The target is an outer membrane protein beta-barrel domain-containing protein from Roseivirga pacifica.

Target sequence: MKKVFLIALCLFALNQAKAQVGLSFLHSEAVSSFGISTNPEKRIWGEGRIDMDVSEFSPEIMGFYNFIRKEDFNLFGGLGYRFKLAEGPVIPAVGFTVKPFEKMRNFAFHAEGAYVSGAVDGDDFLKGAIGFRYFIKKSK

Starting binder sequence: DKREELKYYLKLYKRGHKIDIRIATSLTKILIDLIEREGPESKYTKTAFLLTILGIYEVVASYFVIKMLERKLN

In silico complex, binder last:
Amino acid sequence: MKKVFLIALCLFALNQAKAQVGLSFLHSEAVSSFGISTNPEKRIWGEGRIDMDVSEFSPEIMGFYNFIRKEDFNLFGGLGYRFKLAEGPVIPAVGFTVKPFEKMRNFAFHAEGAYVSGAVDGDDFLKGAIGFRYFIKKSK
Amino acid sequence: DKREELKYYLKLYKRGHKIDIRIATSLTKILIDLIEREGPESKYTKTAFLLTILGIYEVVASYFVIKMLERKLN
Repeated sequence: MKKVFLIALCLFALNQAKAQVGLSFLHSEAVSSFGISTNPEKRIWGEGRIDMDVSEFSPEIMGFYNFIRKEDFNLFGGLGYRFKLAEGPVIPAVGFTVKPFEKMRNFAFHAEGAYVSGAVDGDDFLKGAIGFRYFIKKSK
Repeated sequence: DKREELKYYLKLYKRGHKIDIRIATSLTKILIDLIEREGPESKYTKTAFLLTILGIYEVVASYFVIKMLERKLN
């Protein structure tokens, strides 16, 4: 069940990112994560993340909607789901991306706050992520 | 075992909390420096301010998860 859903999301994300893909490195409350995303400048975009500082495979899937899209700043909302470590739905997420360097338009800082339902032994908790992302465009 | 799993989570969140504090402290120092050098209205200062707010949020979030886990283990 969950494995089939993950495979379907991976195939969909690969389809969306044929020519363009984003990378992220984020720190959350317990762990750092590495992520692969679709184009974060689009109205709707998504990201798959894996926790890096643990032995257990703990993916997180997020879908985002950019409410505000500006040249160097996007404000987004989103939802998602965590698997394994602190497992549960991530609802809601609110955050922003900001491009601080005019000469490096592919680089952005990313920050988000979220709420995870029923994640640890049935309890809810606040979650955040802060870090950076880099968007790789296909040459030509 | 459930109890050993909770102890493992507590260890992870305590480690993460130290990192959260370092990140929030570094962002605060960067924010103060940007205010002095470029003023409060610079876009770099505004960026650092927003990042600092969410950095502090992470510290608060990890603290509450740690306290929740400690209650479950006691």

All structures and outcomes here are computed predictions, untested by experiment.

What happens with histidine in place of the binder's Met68 and tryptophan in place of Leu69? In the second helix, Met68 rests against target Val120 and Asp123, while Leu69 grazes Val120. The design scores far below the starting binder, which remains the running best. No binding arrangement is reliably predicted, and neither mutation can be blamed alone.

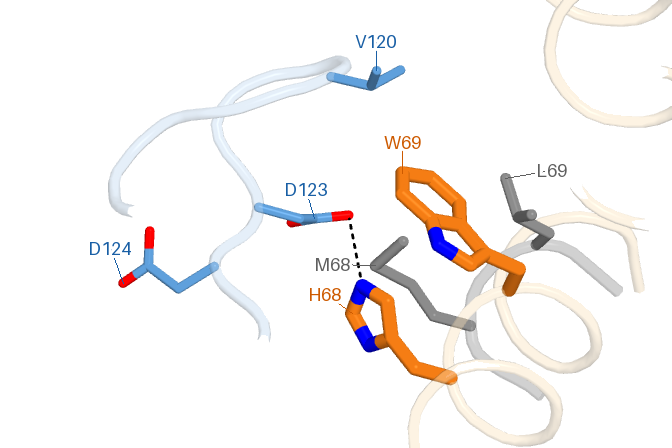
Histidine in place of Met68 and tryptophan in place of Leu69, with old side chains gray, new ones orange, and target Val120, Asp123 and Asp124 blue. Here and below, any dashes link polar atoms that lie close in one sampled model; the text follows the consensus of the predictions, so the two can differ.

How does lysine in place of Leu54 fare? This second-helix leucine meets the target's strands at Phe96, Ala111 and Glu112. The predicted effect is strongly negative, and the binder's placement becomes uncertain. Burying a charge on this largely nonpolar patch is probably costly.

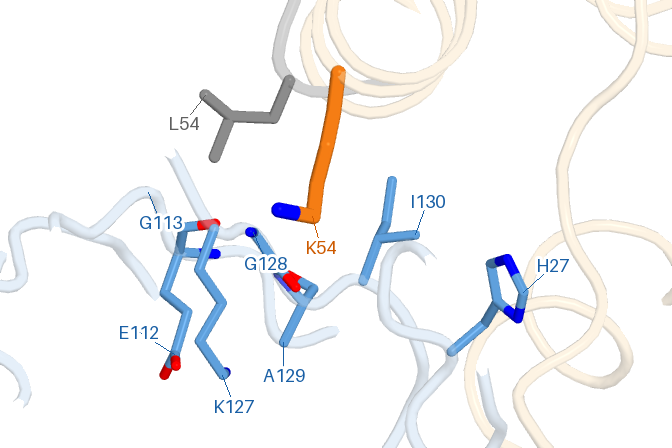
Lysine in place of Leu54, overlaid on the earlier pose near target Glu112, Gly113 and Ile130.

What about isoleucine in place of Leu51, which nestles against target Phe96, Phe109 and Ile130? This design scores below the running best and has no dependable docking. The two side chains are equally large and both nonpolar, so shape presumably matters here.

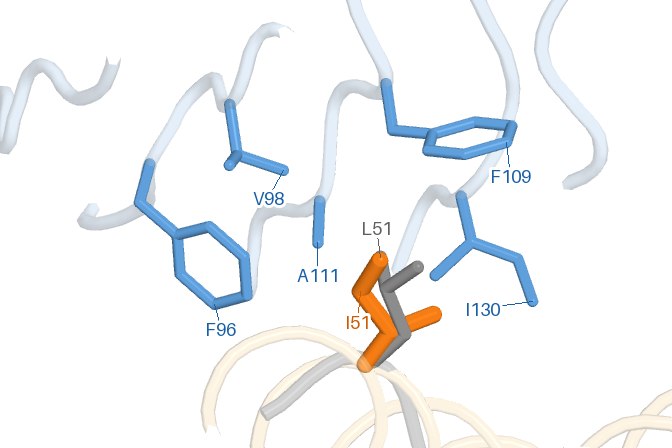
Isoleucine in place of Leu51, beside target Phe96, Phe109 and Ile130.

What follows from tyrosine in place of His17 and serine in place of Glu58? His17, in the first helix, skims target Glu29. Glu58, in the second, touches target Ser28, Gly128 and Ala129, hydrogen-bonds to the Ala129 backbone, and lies near the like-charged Glu29. The pair scores far below the running best, with no trustworthy placement. Serine may be too short to reach that backbone, though its effect is not isolated.

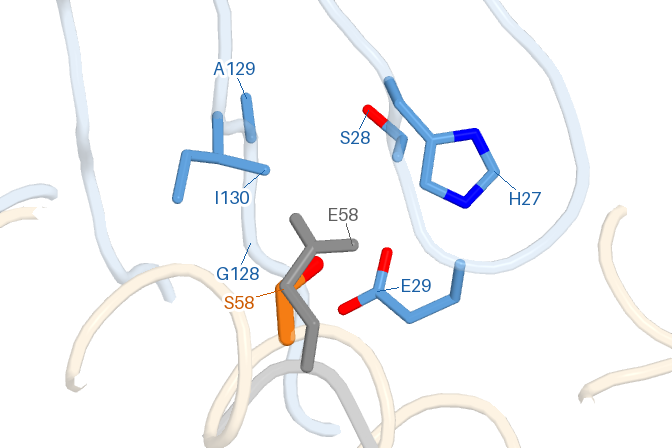
Serine in place of Glu58, overlaid on the earlier pose near target Glu29, Gly128 and Ala129.

Does valine in place of Ile23 matter? This first-helix isoleucine leans on target His27. The predicted effect is large and negative, leaving the docking unresolved. The shorter valine may cover His27 less well, though that hardly explains so large a drop.

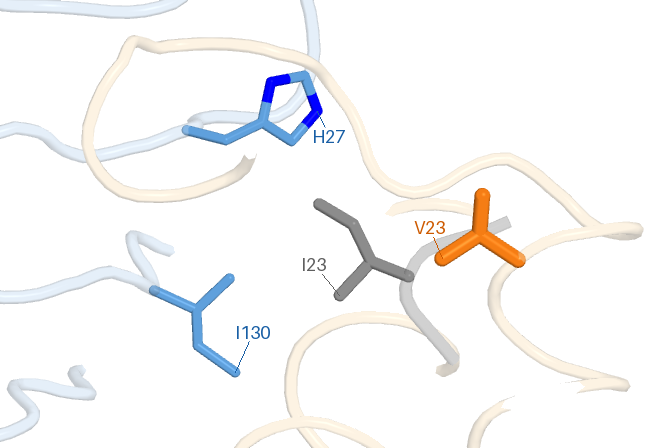
Valine in place of Ile23, superimposed on the earlier pose beside target His27 and Ile130.

How about isoleucine in place of Asp20 with lysine in place of Glu58? Asp20 hydrogen-bonds from the first helix to target His27, and Glu58 lies between target Glu29 and the strand carrying Ala129. The design scores far below the running best and has no settled binding geometry. Lysine should relieve the charge repulsion, but it may fit poorly, or the other mutation may be responsible.

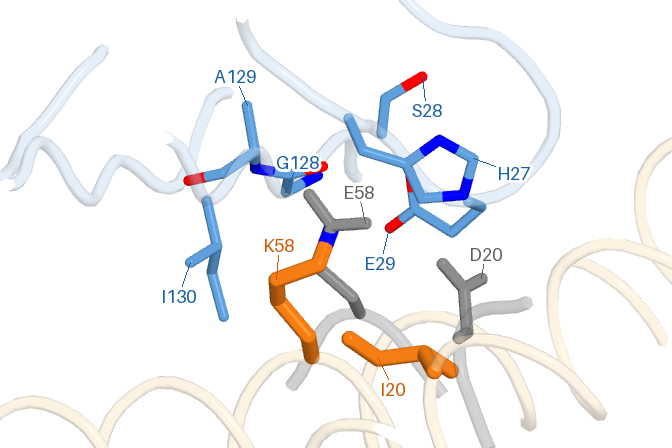
Lysine in place of Glu58 and isoleucine in place of Asp20, near target His27, Glu29 and Ala129.

What does lysine in place of Gly16 do? This first-helix glycine lightly brushes target His27, Glu29 and Ala30. Its replacement has a strongly negative predicted effect, and no reliable complex emerges. There is probably little room for a long side chain here.

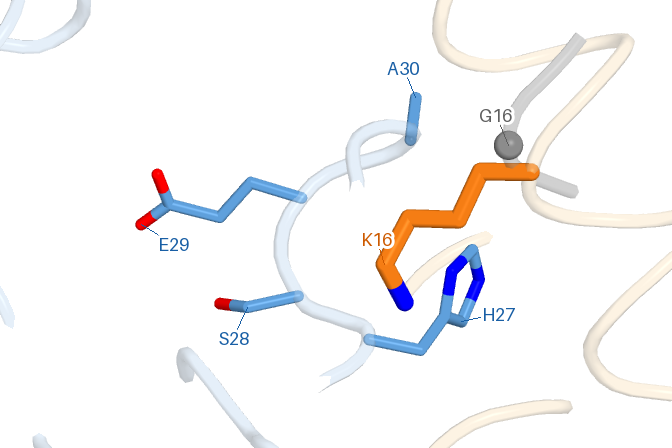
Lysine in place of Gly16, beside target His27, Glu29 and Ala30.

What comes of phenylalanine in place of Tyr57 with leucine in place of Glu58? Tyr57 lies across target Gly113, Leu126, Lys127 and Gly128 and hydrogen-bonds to the backbone of Ala114 and Lys127, as Glu58 does to Ala129. This combination scores far below the running best, its placement uncertain. Both mutations remove polar groups, so lost backbone bonds are a plausible cause.

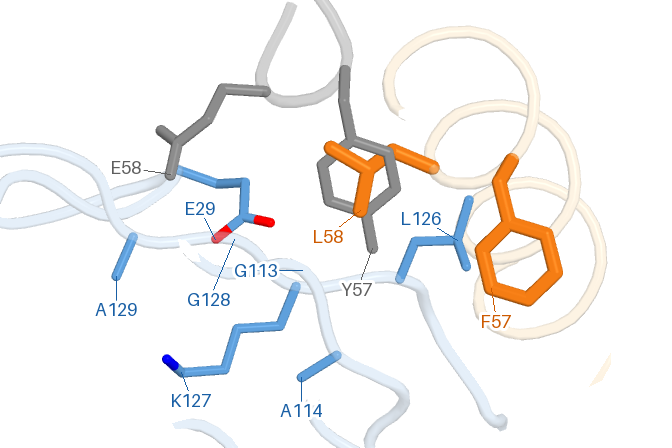
Phenylalanine in place of Tyr57 and leucine in place of Glu58, overlaid on the earlier pose near target Ala114, Lys127 and Ala129.

How does the binder respond to aspartate in place of Leu50 and valine in place of Leu69? Leu50 sits against target Phe96, and Leu69 just reaches target Val120. The predicted effect is strongly negative, with no credible docking. A carboxylate against an aromatic ring seems the likelier problem, but the mutations are not separated.

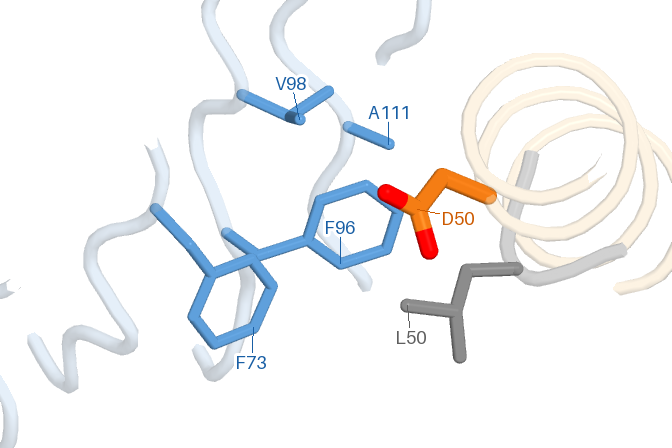
Aspartate in place of Leu50, superimposed on the earlier pose near target Phe73, Phe96 and Val98.

And isoleucine in place of Tyr13, whose ring covers the target loop at Glu29 and Ala30? The design scores far below the running best and cannot be placed with confidence. Isoleucine perhaps lacks the reach and flat surface of the ring.

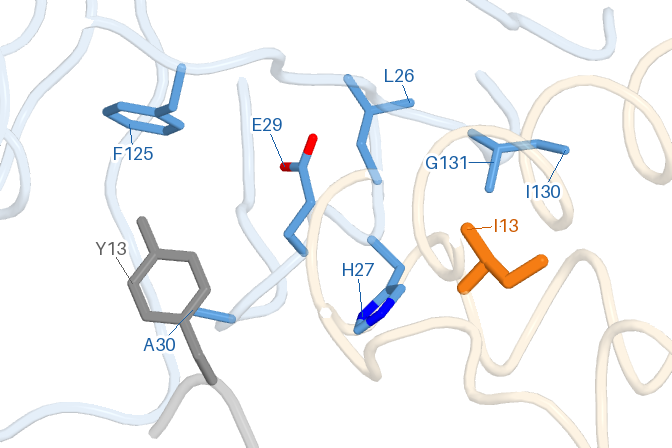
Isoleucine in place of Tyr13, overlaid on the earlier pose near target His27, Glu29 and Ala30.

What does phenylalanine in place of Tyr57 do alone? The tyrosine bonds to the target backbone at Ala114 and Lys127, and the mutation removes only its hydroxyl. The predicted effect is large and negative. No dependable pose remains, suggesting that the hydroxyl helps position the helix. This mutation could therefore account for the earlier result with leucine at binder position 58.

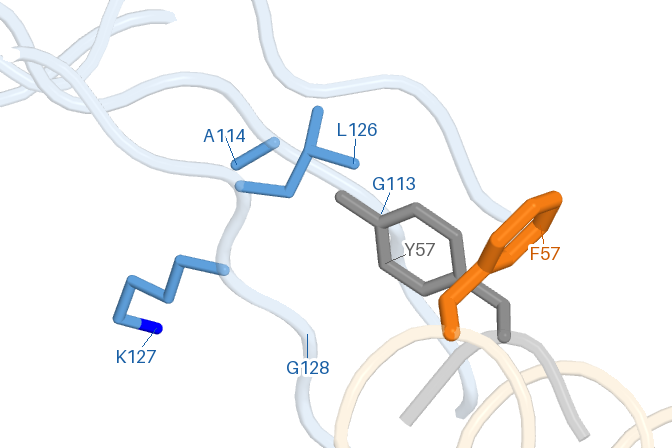
Phenylalanine in place of Tyr57, laid over the earlier pose beside target Ala114, Leu126 and Lys127.

What about valine in place of Leu54, the residue facing target Phe96, Ala111 and Glu112? This design scores far above the running best and replaces it. Val54 keeps Phe96 and Ala111 and trades Glu112 for target Ile130, while binder Thr47 gains contact with target Pro100. A compact nonpolar side chain probably lets the helix settle better against the strands.

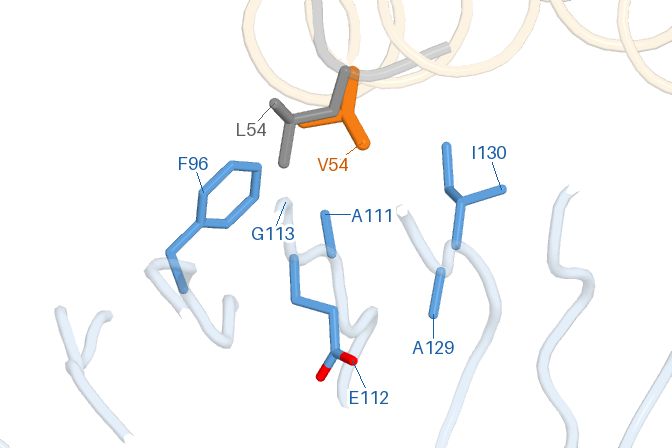
Valine in place of Leu54, among target Phe96, Ala111 and Ile130.

What happens with phenylalanine in place of Val54 and proline in place of Glu58? Val54 meets target Phe96, Ala111 and Ile130, and Glu58 now bonds to the target backbone at Ala129 and Ile130. The pair scores far below the running best, without a reliable placement. The ring may crowd the interface, proline may distort the helix, or both.

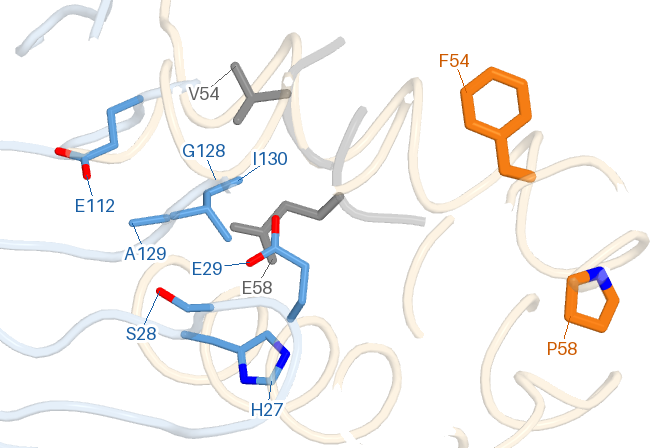
Phenylalanine in place of Val54 and proline in place of Glu58, overlaid on the earlier pose near target Glu112, Ala129 and Ile130.

How do valine in place of Asp20 and glutamine in place of Glu58 fare? Asp20 bonds to target His27, while Glu58 lies along target Gly128 to Ile130, still near Glu29. The predicted effect is positive, and both mutations join Val54 in the running best. Gln58 keeps the strand packing and hydrogen-bonds to target Glu29 and the backbone of His27 and Gly128. Val20 only skims target His27, Ser28 and Glu29. Turning a repulsion into a hydrogen bond plausibly helps, though the gain belongs to the pair.

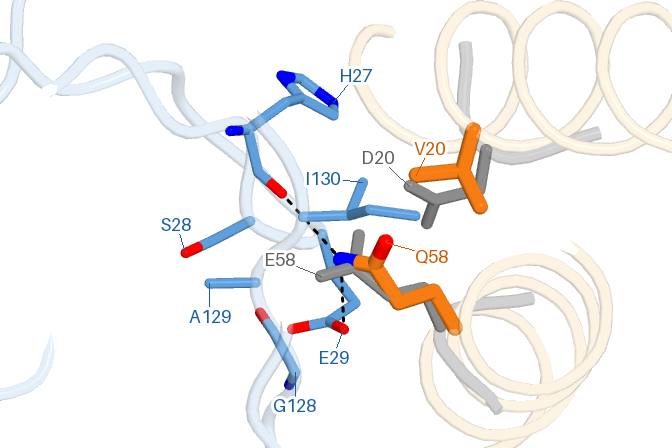
Glutamine in place of Glu58 and valine in place of Asp20, near target His27, Glu29 and Gly128.

What does phenylalanine in place of Tyr57 do in this background? The tyrosine still spans target Gly113 and Leu126 to Gly128, bonding to the Lys127 backbone. The design scores below the running best. Phe57 retains only Leu126 and Gly128. Among other shifts, binder Ala61 loses target Leu126 and binder Tyr8 gains target Leu85. Again, the hydroxyl appears to matter.

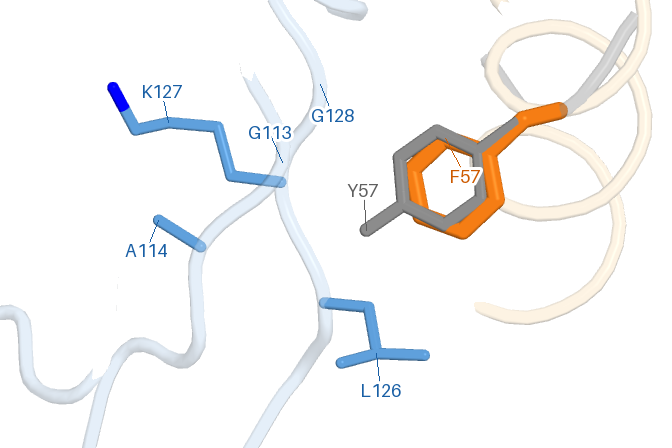
Phenylalanine in place of Tyr57, beside target Leu126, Lys127 and Gly128.

What if isoleucine in place of Tyr9 accompanies phenylalanine in place of Tyr57? Tyr9, in the first helix, touches target Leu85 and Val120 and bonds to the Ala86 backbone, while Tyr57 bonds to that of target Lys127. Relative to the running best, the predicted effect is negative. Ile9 keeps only Leu85, and Phe57 merely grazes target Leu126 and Gly128. Lost backbone bonds probably contribute, but Phe57 is already unfavorable alone, so Ile9's share is unclear.

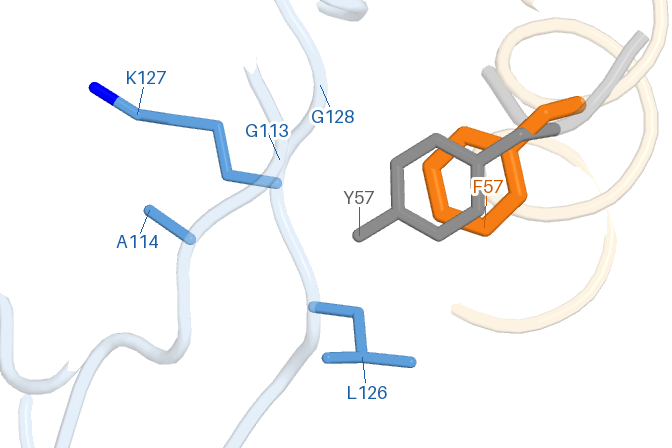
Phenylalanine in place of Tyr57, with target Gly113, Leu126 and Gly128.

How does proline in place of Gln58 fare? The glutamine links target His27, Glu29 and Gly128 through hydrogen bonds. This design scores far below the running best, and its docking is uncertain. Proline cannot make those side-chain bonds and likely disrupts the helix too.

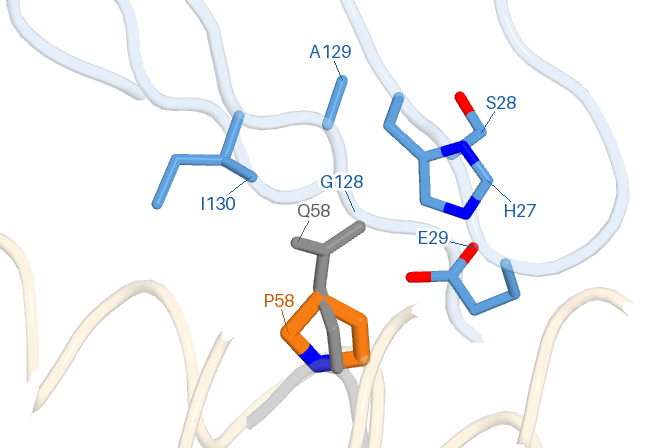
Proline in place of Gln58, superimposed on the earlier pose near target His27, Glu29 and Gly128.

What about glutamate in place of Tyr57, the ring over target Gly113 and Leu126 to Gly128? The predicted effect is strongly negative. Glu57 keeps only Leu126 and sits near the like-charged target Glu29. Binder Arg15 also loses its salt bridge to target Asp53 and its bond to the Ala30 backbone. Lost packing and new repulsion probably unsettle the wider interface.

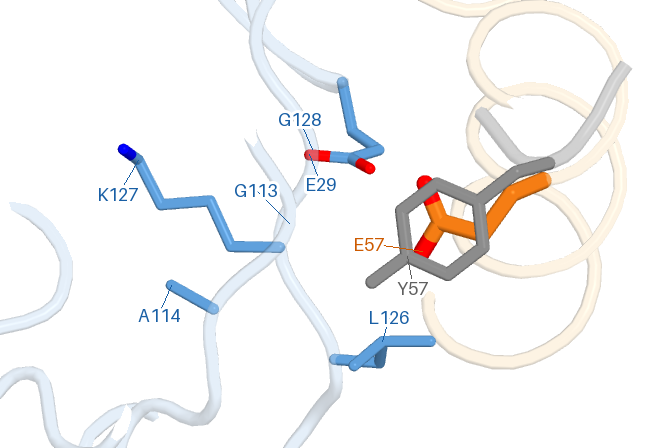
Glutamate in place of Tyr57, near target Glu29, Leu126 and Lys127.

What results from arginine in place of Lys14 and proline in place of Lys18? Neither first-helix lysine touches the target consistently. The design scores about level with the running best, and the mutations are not kept. The new residues make no lasting target contact either, which may explain the neutral result, although proline often strains a helix.

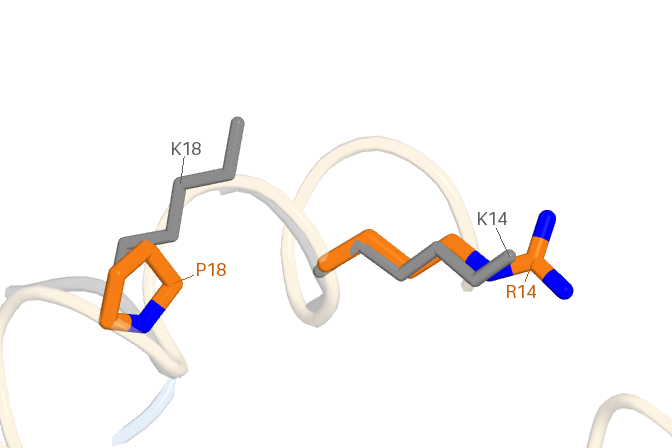
Arginine in place of Lys14 and proline in place of Lys18, with no target residue close enough to draw.

The best design overall has valine in place of Asp20, valine in place of Leu54 and glutamine in place of Glu58. It scores far above the start, and its interface is predicted with confidence.

Final binder sequence: DKREELKYYLKLYKRGHKIVIRIATSLTKILIDLIEREGPESKYTKTAFLLTIVGIYQVVASYFVIKMLERKLN

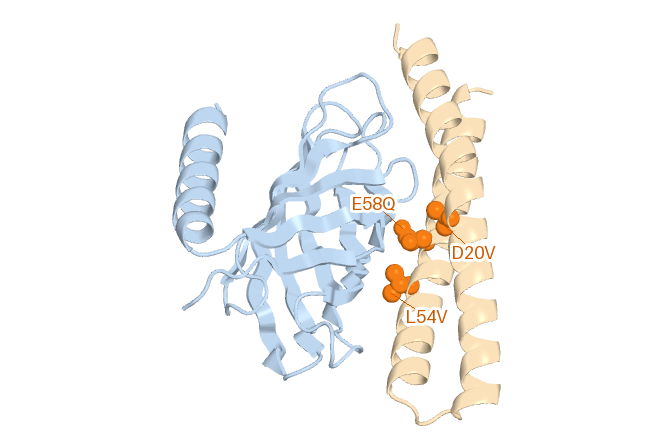
The final complex, with the target pale blue, the binder pale orange and the mutated side chains as orange spheres.

Against this target, the predictions favor a nonpolar helix face over target Phe96, Phe109, Ala111 and Ile130, supplied by binder Leu50, Leu51 and a compact Val54. Beside it they favor side chains that both pack and bond to the target backbone: tyrosine with its hydroxyl at 57, and neutral glutamine at 58, introduced together with Val20.

On the first helix, they favor keeping the ring of Tyr13, the small Gly16 and the full reach of Ile23 against the target stretch from His27 to Ala30. The modelled interface also includes a backbone bond from binder Tyr9, and salt bridges from binder Arg15 to target Asp53, Lys43 to Glu102, and Lys72 to Asp121 and Asp123, though none of these binder positions is tested alone. The predictions argue against lysine at binder position 54, glutamate or phenylalanine at 57, proline at 58, and a long side chain at 16. They also disfavor swaps as mild as isoleucine at 51 or valine at 23.